The target is a glutaredoxin domain-containing protein from Caenorhabditis elegans.

Target sequence: MGGVTSKVNVDVVQEQVKKDPVVMYTKTSCTFCNRAKDLFSDVRVAYKEVNLDTLKASQPDDYLGIVNGLVYTTRQTSVPQIFVCGRFIGGYTELDALRNSGHLFEAIAQCTGENSPKE

Starting minibinder sequence: PDDDEELQQEFEMDDEDMDEEIQQEIQQQQQQGNNNKRPSRRLRRLLKKKKKRLRLKQRYIRKLERLQQRQKL

Modelled complex:
């Protein structure tokens, strides 16, 4: 007889993705995660990495609810999952498109240039 | 019907490269043999793997929706 607990922790995900202008969820041994990291390095953008394998090891009681909350929020089951100013933009393909269109820094500025007086 | 009990404790997140492989293989097969309508063994394997992943993803998301609905109440 299994009880239902907070198995879909949407609030934890929402709080996490708002703490930094850029938040990226990853796994170890993930090719497109490494390409996203290379992209951020090339354009000199800082990001907060949330490695799901590390999270599983360090917070095993919270891990499943967080992963479920992430997938519920984004409707995607692959990594990387990238948030800019709390908004899900997609994975590497979408990040690369955003960089190539010239809109990546504009997206980041939404929360680094405008949010201080209202928060 | 019993998917609620079969949702494993974690869904394995995967790398986002499968659709690119499939598109490249489709383009190669169309260039090499449009008069040969059968997909290659590699393309068939990729499509079967994608179909299985899509079915699992849809089942997983339906479970999350039911769980979240209960948590909101």
């Amino acid at each position: 007889m299994g009880g239902v607990t907070s198995k879909v922790n949407v609030d934890v995900v929402q709080e996490q993705v708002k703490k930094d202008p850029v938040v990226m969820y990853t796994k170890t041994s993930c090719t497109f995660c490494n390409r996203a990291k290379d992209l951020f390095s090339d354009v000199r953008v800082a990001y907060k990495e949330v490695n799901l394998d590390t999270l599983k090891a360090s917070q095993p009681d919270d891990y499943l609810g967080i992963v479920n909350g992430l997938v519920y929020t984004t409707r995607q089951t692959s990594v990387p999952q990238i948030f800019v100013c709390g908004r899900f933009i997609g994975g590497y393909t979408e990040l690369d498109a955003l960089r190539n269109s010239g809109h990546l820094f504009e997206a980041i500025a939404q929360c680094t240039g405008e949010n201080s007086p209202k928060e | 019907p019993d998917d609620d009990e079969e949702l494993q404790q974690e869904f394995e997140m995967d790398d986002e490269d499968m659709d690119e492989e499939i598109q490249q293989e489709i383009q190669q097969q169309q260039q090499q043999g449009n008069n040969n309508k059968r997909p290659s063994r590699r393309l068939r394997r990729l499509l079967k793997k994608k179909k299985k992943r899509l079915r699992l993803k849809q089942r997983y998301i339906r479970k999350l929706e039911r769980l979240q609905q209960r948590q909101k109440l």

All structures and binding effects described here are computed predictions, not experimental measurements.

The first variant changes the binder's E to P at position 16, Y to P at position 60 and E to D at position 65, and is far inferior to the starting design by the score. Originally, E16 hydrogen-bonds to the target backbone at Y92 and T93, Y60 hydrogen-bonds to target N68, and E65 forms a salt bridge with target R75. The variant cannot be placed reliably on the target. Prolines may disrupt the second and third helices, although no single substitution can be blamed. The starting design remains the running best.

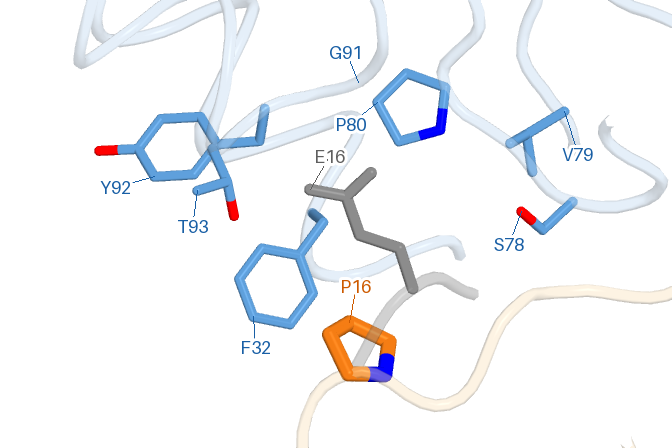
E to P at position 16, with the old side chain in gray, the new one in orange and target residues, including F32, Y92 and T93, in blue. Here and below, any dashes link polar atoms that lie close in one sampled model; the text follows the consensus of the predictions, so the two can differ.

Changing F to L at position 11 and Y to W at position 60 leaves the score about level. In the first helix, L11 keeps the contact with target T77 and adds L52. W60 preserves the tyrosine's contacts with target N68, V71 and T77 and also reaches V67. The pose shifts, however, and binder M13 loses target L52, V71 and T77, which may offset the gains. Neither substitution is kept.

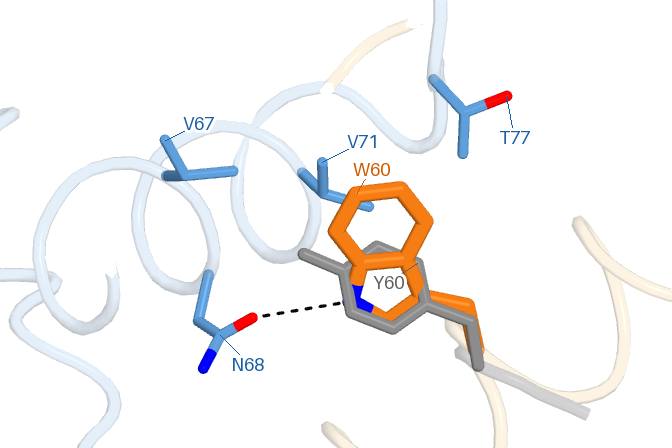
Y to W at position 60, beside target V67, N68, V71 and T77.

A variant with E to F at position 16 and R to T at position 70 is comparable to the running best. F16 gives up the glutamate's backbone hydrogen bonds, but stays against target F32, adds S78, V79 and P80, and removes a negative charge near target E94. Nonpolar packing may compensate for the lost polar contacts. Binder position 70 makes no lasting contact in either form, and the pair is discarded.

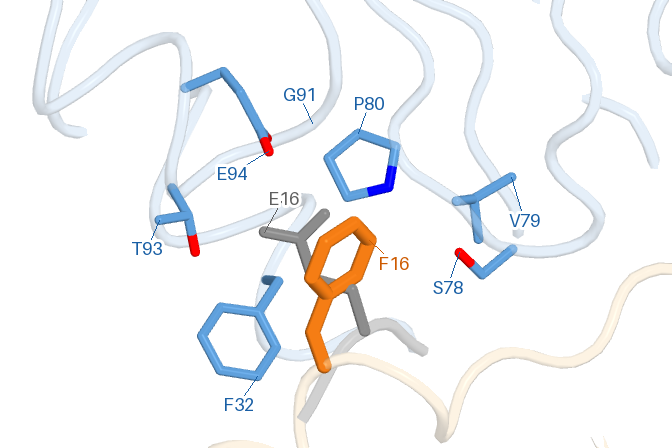
E to F at position 16, with target F32, S78, V79, P80, T93 and E94.

Substituting K to E at position 57, in the third helix, produces no clear change in the score. The lysine rests against target T77, whereas the glutamate also hydrogen-bonds to that residue, including its backbone. These bonds may only repay the cost of removing water from a carboxylate. K57 stays.

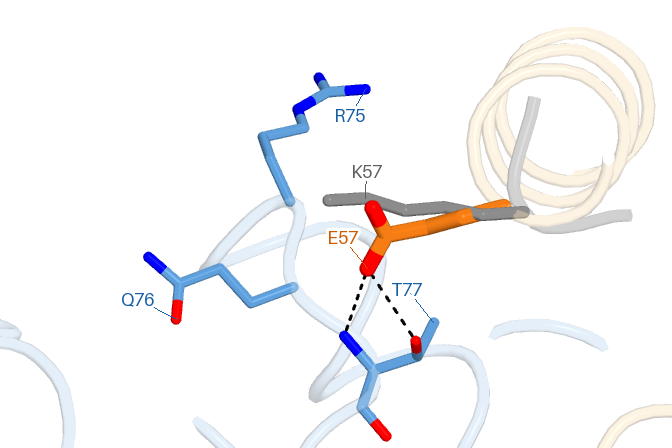
K to E at position 57, near target R75, Q76 and T77.

With L to E at position 67 and R to M at position 70, the design again ties with the running best. E67 retains the leucine's contact with target V8 and adds K7, without forming a salt bridge, while binder position 70 still has no stable partner. This part of the third helix appears to tolerate a charged residue, but the substitutions are not adopted.

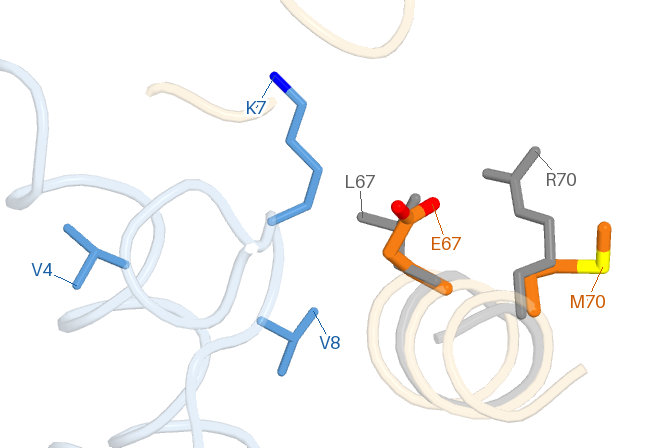
L to E at position 67 and R to M at position 70, with target V4, K7 and V8.

The next variant combines Q to D at position 8, F to L at position 11 and D to Q at position 17, and is superior by the score. Where F11 touched only target T77, L11 contacts L52, V67, T77 and S78. Binder E12 gains backbone-to-backbone hydrogen bonds with target T77 and V79, while binder M13 trades target L52, V71 and T77 for C30. Position 8 goes from grazing target L64 to having no regular contact, and position 17 stays against target F32. Better seating of the first helix is a plausible cause, but the credit cannot be divided. All three substitutions enter the new running best.

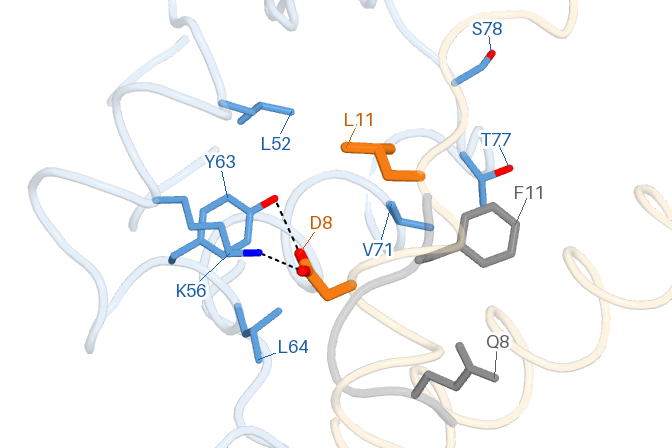
F to L at position 11 and Q to D at position 8, with the old binder overlaid on the new pose near target L52, K56, Y63, L64, T77 and S78.

L to Y at position 11 yields an inferior score. The tyrosine holds none of the leucine's contacts with target L52, V67, T77 and S78, and the backbone hydrogen bonds of neighboring binder E12 disappear. Since phenylalanine can reach the target from this position, the likely difficulty is accommodating a hydroxyl on a largely nonpolar patch. L11 is retained.

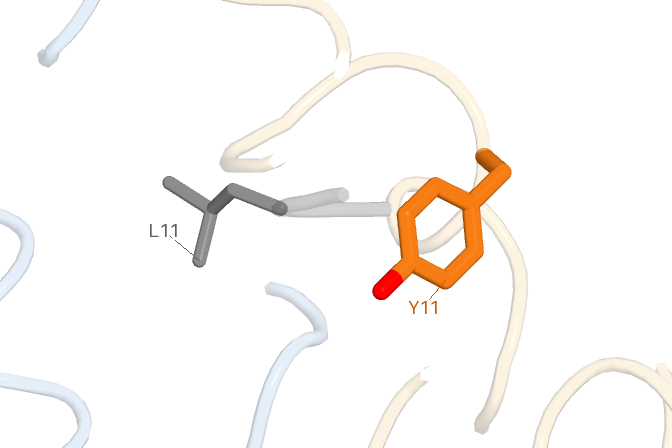
L to Y at position 11, with the old binder overlaid on the new pose and no target residue near enough to draw.

The variant with Q to I at position 71 is also inferior by the score. Near the end of the third helix, Q71 lies against target K7 and hydrogen-bonds to the backbone of V8. Isoleucine cannot make that side-chain bond and finds no persistent contact, and binder E12 loses its bond to target V79. The exposed target backbone here seems to favor a polar partner, so Q71 stays.

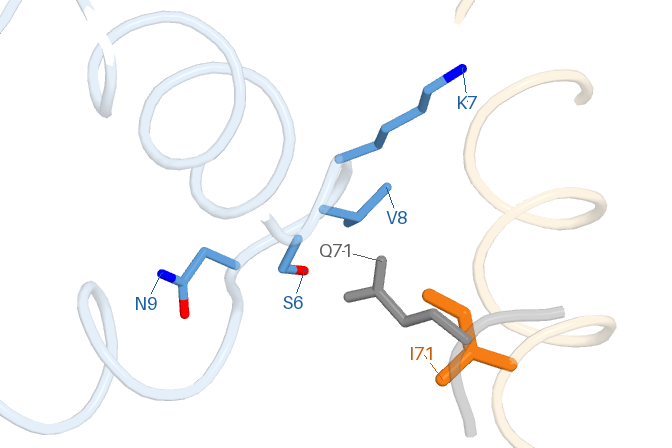
Q to I at position 71, beside target S6, K7, V8 and N9.

Three substitutions together, Q to M at position 28, E to R at position 65 and K to N at position 72, score as inferior to the running best. E65 lies against target Y72 and pairs with R75, whereas R65 only brushes Y72 and loses the salt bridge. Binder positions 28 and 72 have no consistent contact before or after. The charge reversal is therefore the likeliest cause, though it is not tested alone. None is carried forward.

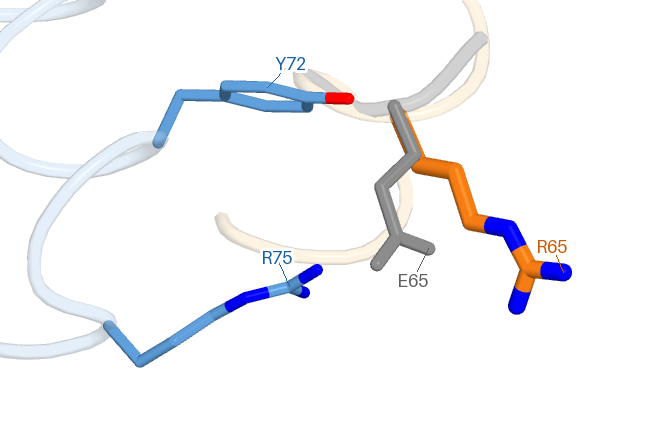
E to R at position 65, with target Y72 and R75.

E to L at position 10 gives a design that is superior by the score. In the running best the glutamate scarcely reaches target T77, while the leucine packs against it. Other contacts of the first helix rearrange: binder L7 gains target L64 and V67, L11 exchanges target T77 and S78 for K27, and E12 loses its backbone bond to T77. Replacing a poorly engaged charge with a nonpolar side chain probably helps this helix settle on the target. The variant becomes the running best.

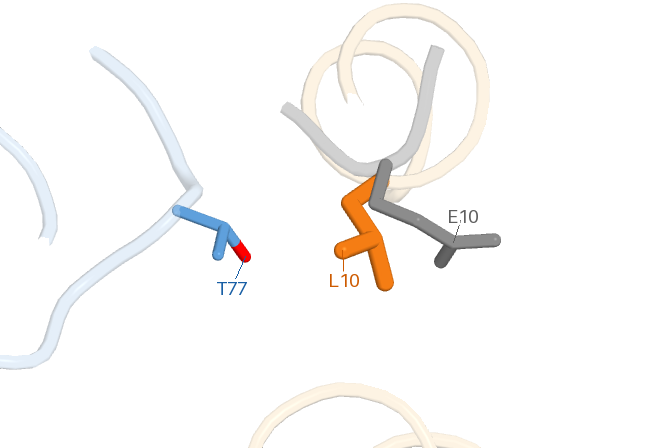
E to L at position 10, next to target T77.

Combining D to E at position 4 with D to Q at position 14 also proves superior by the score. D4 makes only marginal contact with target L64, but the longer E4 forms a salt bridge with K56 and lies against Y63 and L64. Binder position 14, in a loop, moves from slight contact with target F32 and S78 to slight contact with S29 and T31. The added reach of E4 is the more evident explanation, although removing the charge at position 14 may contribute. Both pass into the running best.

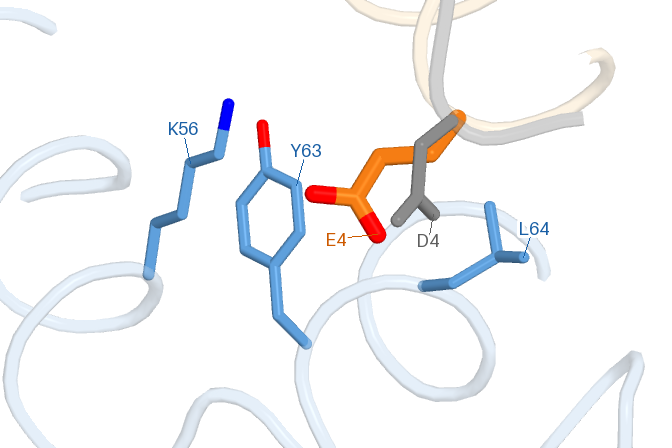
D to E at position 4, with target K56, Y63 and L64.

The score is essentially unmoved by Q to M at position 68. Methionine keeps the glutamine's contacts with target V8 and Y72 and extends to V10. The extra nonpolar contact brings no clear predicted benefit, and Q68 is kept.

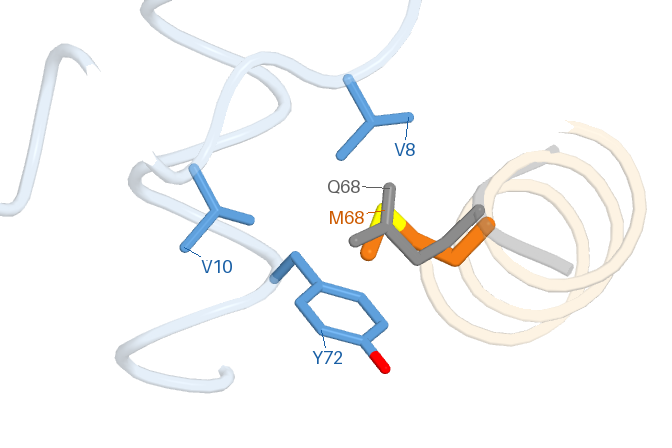
Q to M at position 68, among target V8, V10 and Y72.

Q to I at position 29 is likewise neutral by the score. Neither side chain at this site in the second helix engages the target in a sustained way, which is consistent with the result. The running best is unchanged.

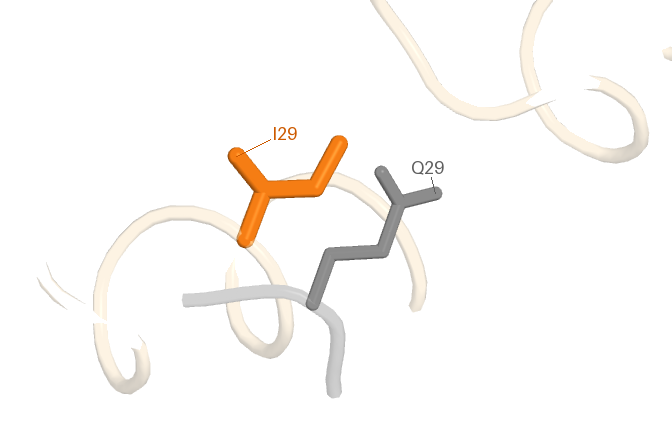
Q to I at position 29, with no target residue within drawing distance.

Q to D at position 17, which restores the starting residue, scores on a par with the running best. Both side chains rest against target F32, and new contacts elsewhere, such as binder L11 with target T77, bring no net gain. The amide thus appears unimportant in this background, although Q17 remains in place.

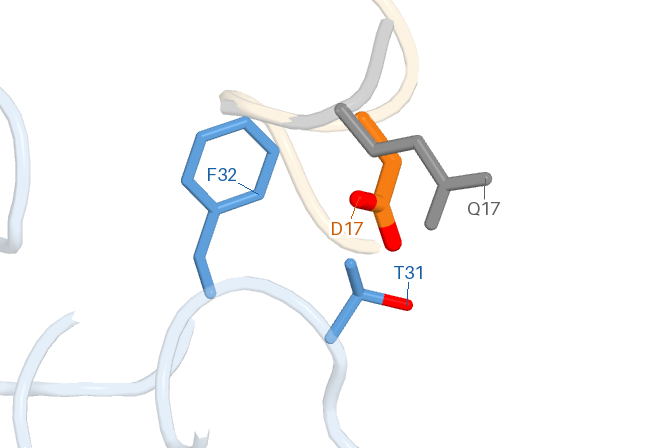
Q to D at position 17, near target T31 and F32.

A variant carrying L to I at position 7, R to F at position 45 and K to E at position 57 is neither superior nor inferior by the score. I7 keeps target V67 and adds T77, E57 again hydrogen-bonds to T77, and binder position 45 makes no steady contribution to the interface. Meanwhile, binder L11 loses target V67 and binder D15 loses target S78. The gains and losses may cancel, and the set is dropped.

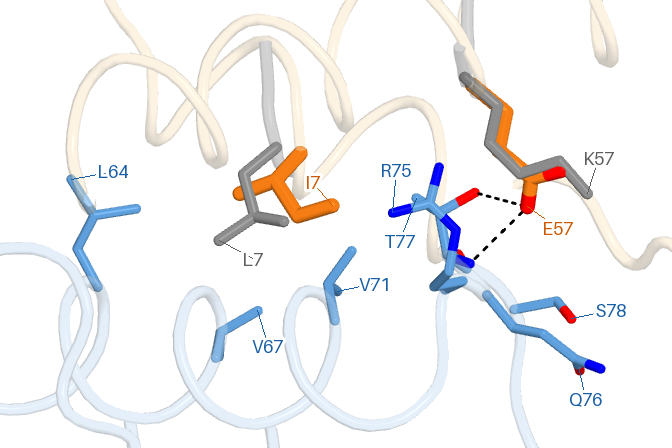
L to I at position 7 and K to E at position 57, with target residues including V67, Q76 and T77.

Pairing L to F at position 11 with E to H at position 20 makes little difference to the score. F11 retains the leucine's contacts with target K27, L52 and V67 and adds V71, T77, S78 and V79, showing that a ring can fit here in the model. H20, in the second helix, stays against target F32 but lacks the glutamate's salt bridge with R35. One effect may mask the other, and neither substitution is kept.

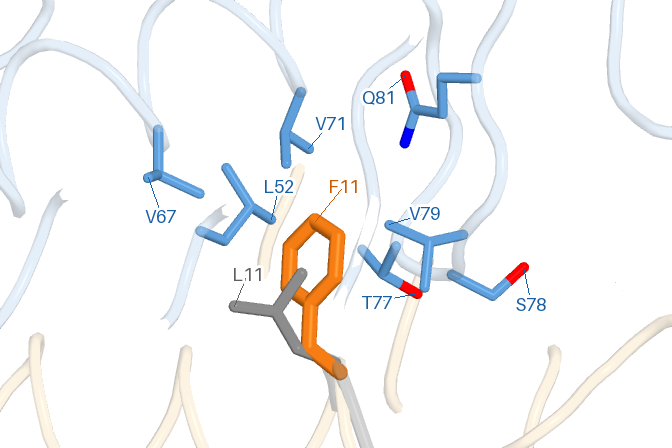
L to F at position 11, with target L52, V67, V71, T77, S78 and V79.

For D to E at position 8, the score is again about the same. In the running best, D8 now forms a salt bridge with target K56 and a hydrogen bond with Y63. E8 keeps both and adds a salt bridge with target K27, while binder Q68 loses target V8. Either acidic residue seems adequate, and D8 is retained.

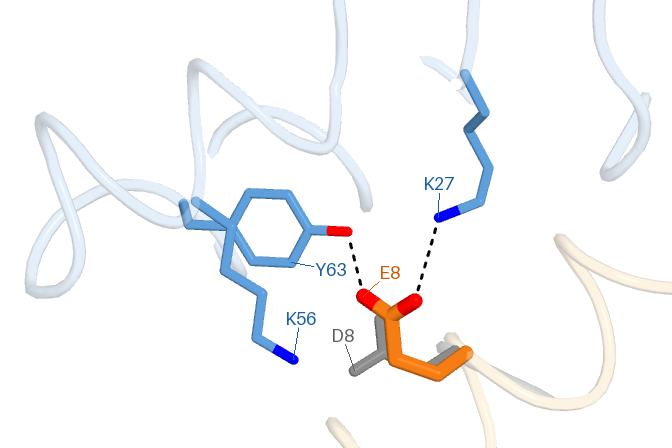
D to E at position 8, beside target K27, K56 and Y63.

The best design overall carries D to E at position 4, Q to D at position 8, E to L at position 10, F to L at position 11, D to Q at position 14 and D to Q at position 17. It is far superior to the starting design by the score, and its interface is predicted with confidence.

Final sequence: PDDEEELDQLLEMQDEQMDEEIQQEIQQQQQQGNNNKRPSRRLRRLLKKKKKRLRLKQRYIRKLERLQQRQKL

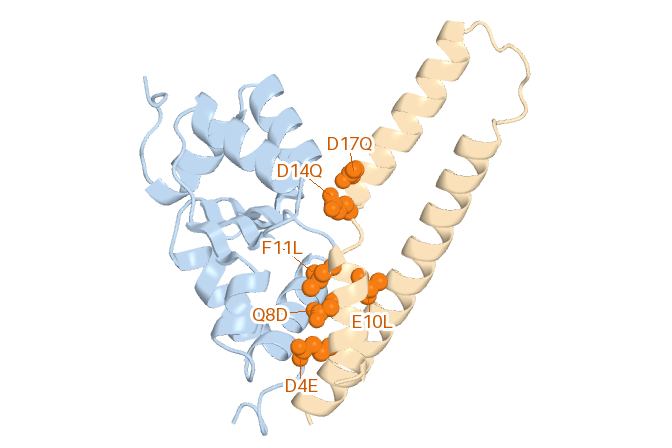
The whole final complex, with the target in pale blue, the binder in pale orange and side chains that differ from the start as orange spheres.

The predictions favor a first helix that combines acidic and nonpolar side chains. Glutamate at binder position 4 and either acid at position 8 complement target K56 and Y63. Leucines at positions 7, 10 and 11 cover target V67, T77 and L52, and phenylalanine also appears acceptable at position 11. In the second helix, positions 16, 17 and 20 meet target F32, with E16 bonding to the backbone of Y92 and T93 and E20 pairing with R35, though all three appear to tolerate some substitution.

In the third helix, the favored design places Y60 against target N68, L64 against target V71 and Y72, an acid at position 65 opposite target R75, and glutamine at position 71 to bond with the target backbone around V8. The predictions argue against tyrosine at position 11 and isoleucine at position 71 and, less directly, against a positive charge at position 65 or prolines in the contacting helices. Additional contacts at positions 8, 57 and 68 do not by themselves improve predicted binding.